The target is Protein MIX23 from Endopterygota, possibly a single domain of it.

Target sequence: MMICPDFLEFQDNLKKMRILDDKIVYALNTSIPTESFKNKVDATSACQDLHAQIQKGHTERESVIKNCILATAESVKNLKAAKEANPNDFEILKNLKAEQKKLRLLQTEISVEEVIREKTNKLFTEKCRSYFKPDTL

Starting binder sequence: QSSSEKRLLLAKLMNLLFEVVDEAEDENEEFEEIAEKADELYDRGFEDDDIIISGIETLISILEENIGPDTDGSPKQRFEKIKSLFSYLQ

A model of the two together, with the target as the first chain:
Amino acid sequence: MMICPDFLEFQDNLKKMRILDDKIVYALNTSIPTESFKNKVDATSACQDLHAQIQKGHTERESVIKNCILATAESVKNLKAAKEANPNDFEILKNLKAEQKKLRLLQTEISVEEVIREKTNKLFTEKCRSYFKPDTL
Amino acid sequence: QSSSEKRLLLAKLMNLLFEVVDEAEDENEEFEEIAEKADELYDRGFEDDDIIISGIETLISILEENIGPDTDGSPKQRFEKIKSLFSYLQ
Repeated sequence: MMICPDFLEFQDNLKKMRILDDKIVYALNTSIPTESFKNKVDATSACQDLHAQIQKGHTERESVIKNCILATAESVKNLKAAKEANPNDFEILKNLKAEQKKLRLLQTEISVEEVIREKTNKLFTEKCRSYFKPDTL
Repeated sequence: QSSSEKRLLLAKLMNLLFEVVDEAEDENEEFEEIAEKADELYDRGFEDDDIIISGIETLISILEENIGPDTDGSPKQRFEKIKSLFSYLQ
């Protein structure tokens, strides 16, 4: 059963998934010629493969982040309802504060992800536009 | 600065404002209500920078009304820094 883990564990897992973009950036900088016609078929095939990896990796990370946000937001909603029913219950207040903090930290990860995706896609376009123009651009 | 980098900086600024609220909460019961109001703004949207900016503006306005002049408050010093950073980003 998938559980949205605590934030530190979630962040560690997300950092591991984000290594993909480092590898793609490295490949774009070392394997895709900017001005050469040498092995043009190889460059087109490499760009197609890199594009598929980018789309898959970014979609997977987006899903992971959004699912954890949805689960945490539902938990916050339930804790707010519990607080209304039991306004002096310290344990409910403590849990609500912790979940609200987790939700804010997860939202920051959305913003980090946007920066990473923008940088990877920009470099992909710069290196691959003469070899491959994906239909999603 | 790209649009996505600006949104990241705004999200971090929002988190800093919540840290101010969290640290002041033990001193002022009204800050629990402030945190709830800011969280309602988050509930309406997590991906739109207009909602983040509106949330920051709301938190700043509420904190200005509730953080009085205080010569011995780390929350006040951080709040003044956060206001300066927000003004700079705009």

The structures and binding changes described here are all computed predictions, not measurements.

## Trial 1: the N-terminus

What does p.Gln1Met do to the starting binder? Predicted affinity is higher. Neither glutamine nor methionine at this loop position keeps a steady contact with the target, so contacts do not explain the gain. The variant becomes the template, the best design so far, on which the next mutations are made.

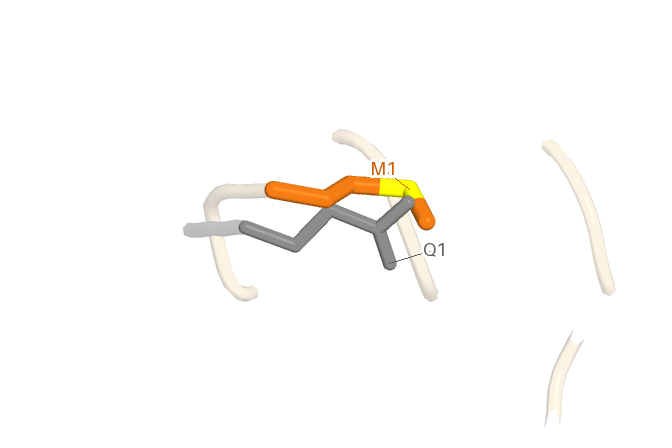
The binder's p.Gln1Met, with the old side chain gray and the new one orange; target residues, blue in these close-ups, are too distant to appear. These views use one predicted model apiece and draw its polar contacts as dashes; the description keeps to bonds found in a majority of the models.

## Trial 2: along helix 1

How does the template respond to p.Leu8Phe, p.Ala11Gly and p.Phe18Asn together? It ranks far worse, with no reliable bound arrangement. In the template, Leu8 nestles against the target's Ser111, Val112 and Val115, Ala11 grazes Thr108 and Ser111, and Phe18 rests on Arg104. Crowding at position 8, a helix loosened by glycine or the missing aromatic ring could each contribute. None is kept.

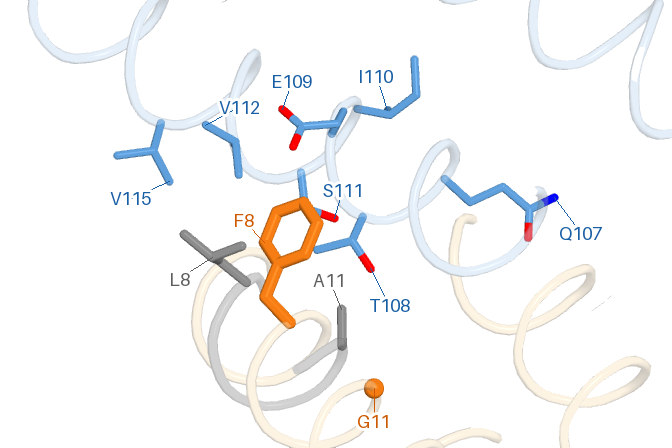
p.Leu8Phe and p.Ala11Gly, overlaid on the template's pose near target Thr108, Ser111, Val112 and Val115.

## Trial 3: positions 7, 8 and 26

What about p.Arg7Gln, p.Leu8Phe and p.Asp26Glu? The result is a large predicted loss, and the binder's placement becomes uncertain. The template's Arg7 forms a salt bridge with target Glu114, which neutral glutamine cannot do. Its Asp26 pairs with target Lys97, and glutamate keeps that charge on a longer arm. Phe8 is shared with the previous trial, making it a suspect, though it is not isolated. The template stays.

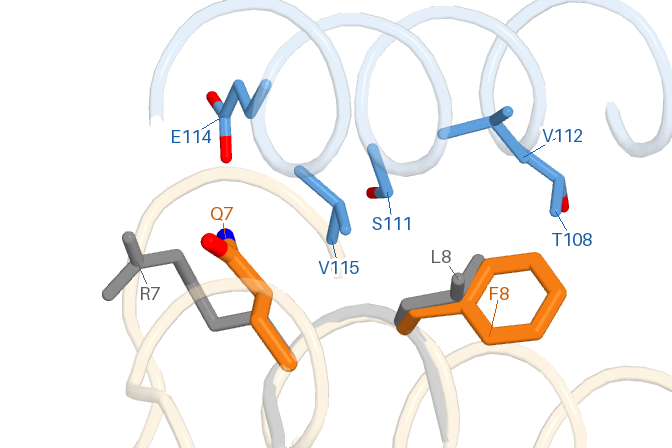
p.Leu8Phe and p.Arg7Gln, overlaid on the template's pose beside target Ser111, Val112, Glu114 and Val115.

## Trial 4: the loop after helix 2

Does p.Glu47Asn matter? Predicted affinity is essentially unchanged. The binder's Glu47 has no lasting target contact, and asparagine only brushes the target's Ile110. The charge seems dispensable at this peripheral spot, and the mutation is not adopted.

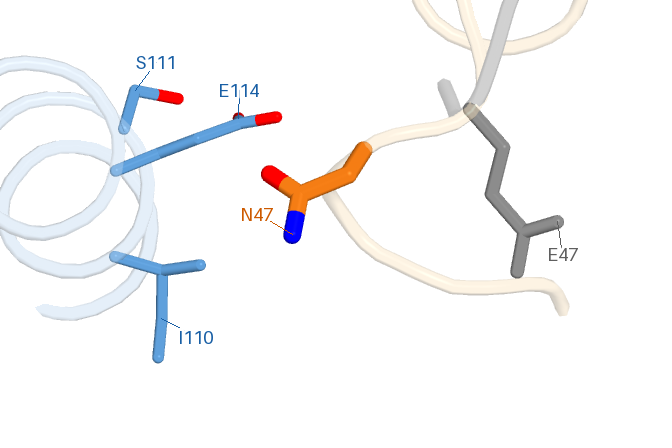
p.Glu47Asn near target Ile110, Ser111 and Glu114.

## Trial 5: position 15

What follows from p.Asn15Gln? Predicted affinity is much lower. The binder's Asn15 hydrogen-bonds to target Thr108, whereas the glutamine variant has no dependable docking position. Both side chains end in an amide, so the likely issue is reach: an extra methylene may carry the group past its partner. Asn15 remains.

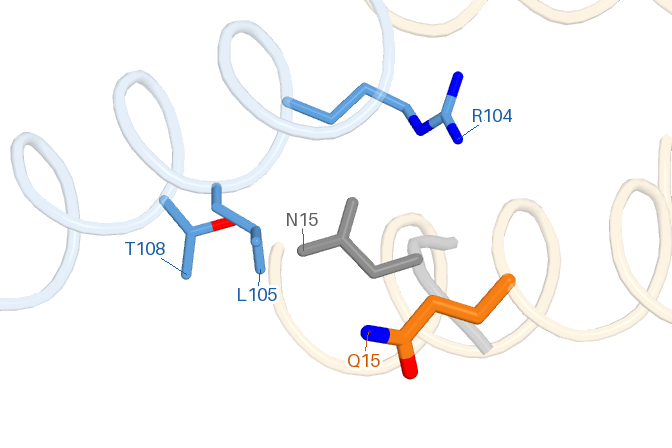
p.Asn15Gln, overlaid on the template's pose by target Arg104, Leu105 and Thr108.

## Trial 6: an amide at position 8

How does p.Leu8Asn fare? It ranks far worse, and no convincing complex emerges. Leucine covers the largely nonpolar patch formed by the target's Ser111, Val112 and Val115. Asparagine has a similar branched shape, but valine side chains offer its amide no hydrogen bonds, which probably explains the drop. The template keeps leucine.

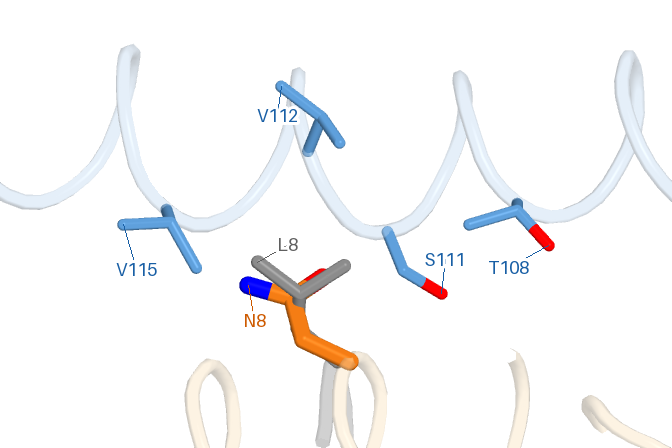
p.Leu8Asn, overlaid on the template's pose against target Ser111, Val112 and Val115.

## Trial 7: positions 8, 18 and 22

What comes of combining p.Leu8Met, p.Phe18Glu and p.Asp22Ser? A large predicted loss follows, leaving the binding mode unresolved. Methionine is nonpolar but more flexible than the leucine that sits on the target's valines. The other mutations remove the binder's Phe18 ring and Asp22 salt bridge from target Arg104. Glu18 could in principle pair with that arginine, but evidently does not rescue this combination. All are dropped.

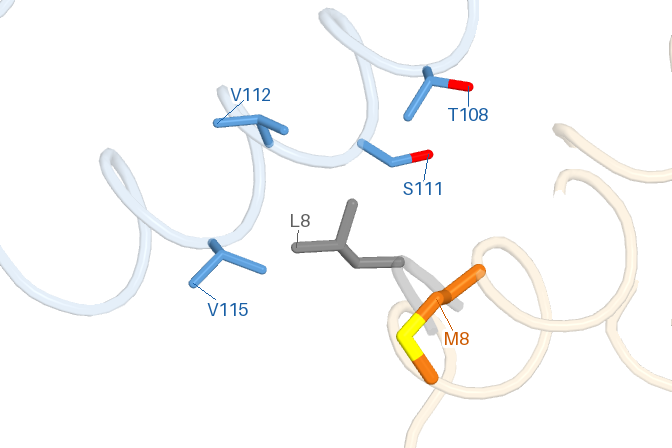
p.Leu8Met, overlaid on the template's pose facing target Ser111, Val112 and Val115.

## Trial 8: charges on helix 1

Where do p.Phe18Arg, p.Asp22Ser and p.Asp26Ser lead? Predicted affinity is far lower, without a trustworthy pose. The serines remove acids that pair with the target's Arg104 and Lys97, while Arg18 puts a positive charge where phenylalanine lay against Arg104. Repulsion from this basic stretch is plausible, although the mutations' shares cannot be separated. The template is unchanged.

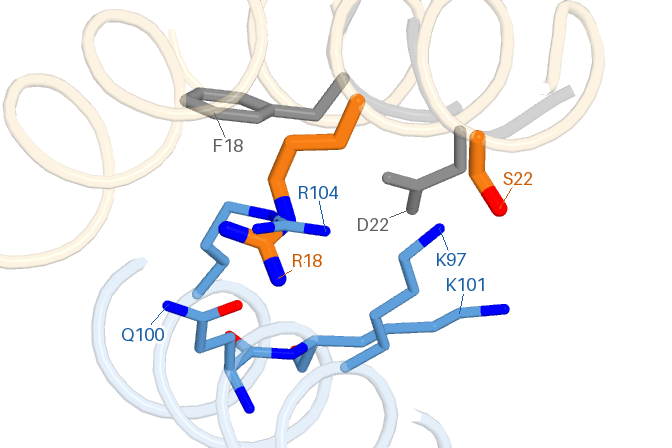
p.Asp22Ser and p.Phe18Arg, overlaid on the template's pose near target Lys97, Lys101 and Arg104.

## Trial 9: across helices 1 and 2

What is the effect of p.Phe18Trp, p.Glu25Gln and p.Tyr42Asn? The variant ranks worse. Trp18 still lies against target Arg104, but Gln25 only skims Lys97, where glutamate made a salt bridge. On helix 2, the binder's Tyr42 lay across target Arg104 and Gln107 and hydrogen-bonded to the latter; the smaller asparagine hardly reaches them or Leu103. Binder Phe46 gains contact with Gln107, apparently too little to compensate, and the set is discarded.

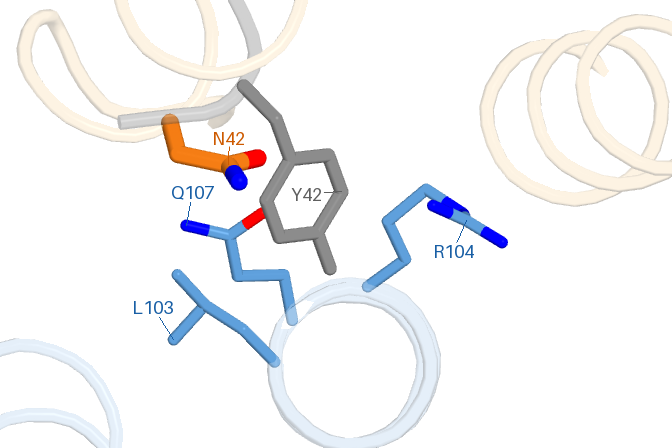
p.Tyr42Asn beside target Leu103, Arg104 and Gln107, with the template overlaid on the variant's pose.

## Trial 10: positions 11, 17 and 49

How do p.Ala11Leu, p.Leu17Ile and p.Asp49Arg perform together? They bring a predicted gain. Like alanine, Leu11 lightly touches target Thr108 and Ser111, and it now reaches Gln107 too. Binder positions 17 and 49 have no steady target contact before or after. Meanwhile, the binder's Ser4 stops leaning on target Val115, and its Asp39 loses a hydrogen bond to Gln100. Leucine may fill spare room, but the contacts give no clear explanation and no single mutation can be credited. All three enter the template.

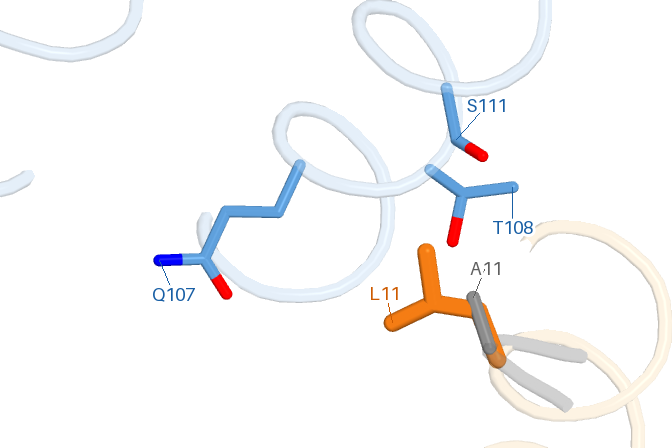
p.Ala11Leu next to target Gln107, Thr108 and Ser111.

## Trial 11: an acid at position 8

What happens with p.Leu8Asp? Predicted affinity is much lower, and the binder finds no well-defined seat. A carboxylate replacing leucine against target Ser111, Val112 and Val115 would have to shed water with no positive partner in that patch, a likely heavy cost. Leu8 stays.

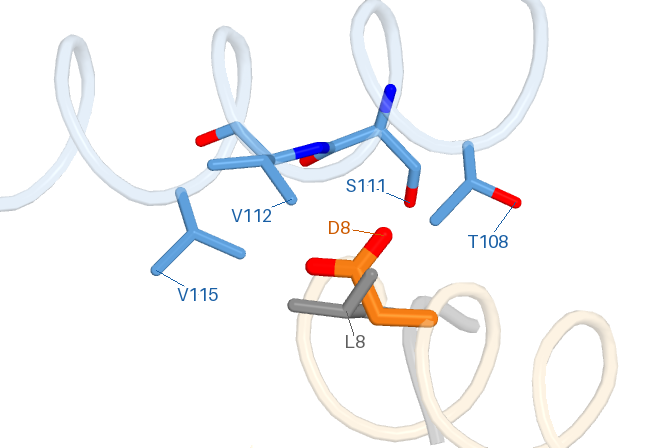
p.Leu8Asp, overlaid on the template's pose at target Ser111, Val112 and Val115.

## Trial 12: position 8 revisited

How does p.Leu8Asn behave in the current template? Again it ranks far worse, with no credible docked structure. The neighboring Leu11 does not make up for losing leucine's contact with target Ser111, Val112 and Val115, which supports a need for nonpolar surface at position 8 itself. The mutation is set aside.

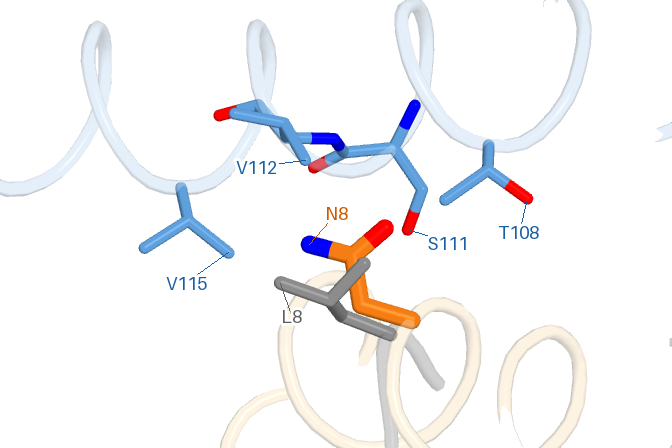
p.Leu8Asn, overlaid on the current template's pose near target Thr108, Ser111, Val112 and Val115.

## Trial 13: the ring at position 18

What does p.Phe18Trp do alone? It causes a large predicted loss. Tryptophan rests on target Arg104 as phenylalanine does, and binder Leu11 settles against Thr108, but the salt bridge from binder Asp22 to Arg104 disappears. The bulkier ring may disturb how that arginine is held. Phe18 is retained.

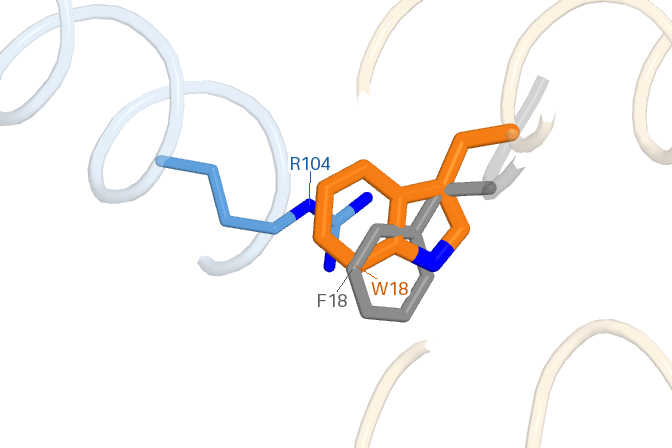
p.Phe18Trp against target Arg104.

## Trial 14: within helix 3

And p.Gly55Ala? This variant ranks better. Neither residue makes steady contact with the target, but alanine favors helices more than glycine and may firm up the binder's fold. Elsewhere, the binder's Glu36 gains a salt bridge to target Lys83, and its Phe46 meets Gln107. Target Arg104 trades binder Asp22 for Asp39, suggesting that the Asp22 bridge is replaceable. Ala55 joins the template.

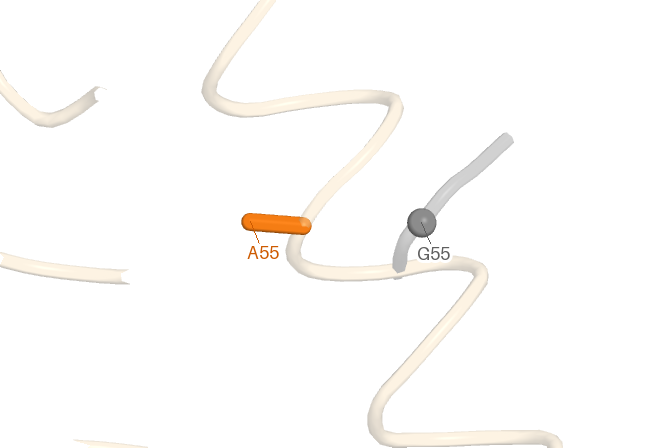
p.Gly55Ala, with no target residue near enough to draw.

## Trial 15: position 19

Does p.Glu19Asp change anything? The predicted ranking hardly moves. The binder's Glu19 has no consistent target partner, and the shorter aspartate makes only glancing contact with target Lys101. Either acid appears tolerable here, and the template keeps glutamate.

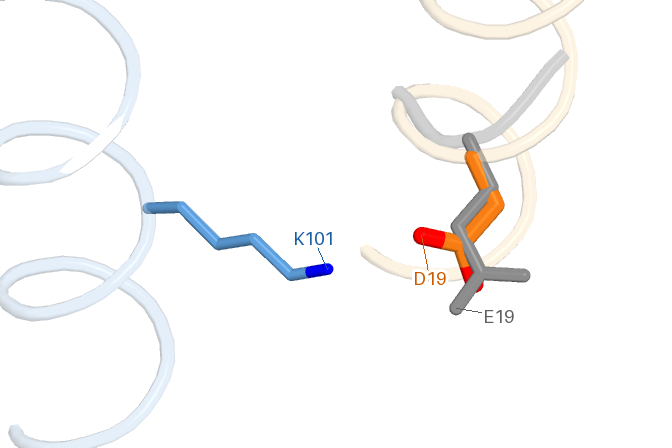
p.Glu19Asp near target Lys101.

## Trial 16: helix 4

What results from p.Pro75Ala? Predicted affinity is far lower. Neither residue holds a contact with the target, yet the binder's Asp39 loses its salt bridge to target Arg104. Proline's rigid ring may help set the fold that positions the binding helices, though the contacts cannot confirm this. Pro75 is kept.

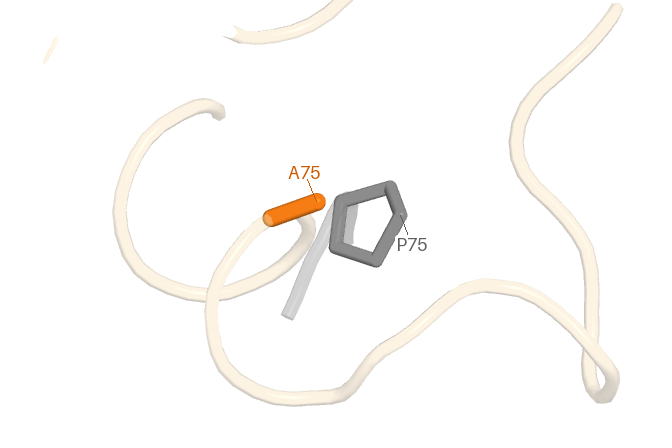
p.Pro75Ala, with no target residue close enough to show.

## The resulting design

The best design is the template from trial 14, carrying p.Gln1Met, p.Ala11Leu, p.Leu17Ile, p.Asp49Arg and p.Gly55Ala. It ranks far better than the start, and its interface is predicted with confidence.

Final binder sequence: MSSSEKRLLLLKLMNLIFEVVDEAEDENEEFEEIAEKADELYDRGFEDRDIIISAIETLISILEENIGPDTDGSPKQRFEKIKSLFSYLQ

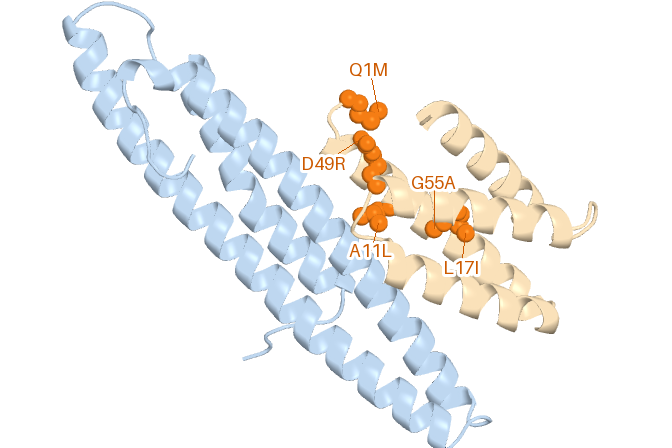
The whole final complex, with the target pale blue, the binder pale orange and side chains that differ from the start as orange spheres.

## What this target wants

The predictions favor a binder that follows the target's helical surface with closely fitted side chains. Binder position 8 needs a nonpolar residue against target Ser111, Val112 and Val115; leucine suits it, while phenylalanine and methionine appear only in poorly ranked combinations. Position 15 prefers asparagine's short amide for target Thr108. Position 18 prefers phenylalanine on target Arg104, with the binder's aromatic Tyr42 also on that arginine and Phe46 on Gln107.

Complementary charges surround these contacts in the final model, although none is tested alone. Binder Glu5, Glu25, Glu36 and Asp39 pair with target Lys119, Lys97, Lys83 and Arg104, respectively. Binder Arg7 pairs with target Glu114, and Ser4 hydrogen-bonds to Glu118.

The predictions argue against asparagine or aspartate at binder position 8, glutamine at 15, tryptophan at 18 and alanine at 75, and more tentatively against stripping acids opposite the target's basic stretch. They favor keeping those contacts intact while refining residues at the edge of the interface or away from it, as with Ala55.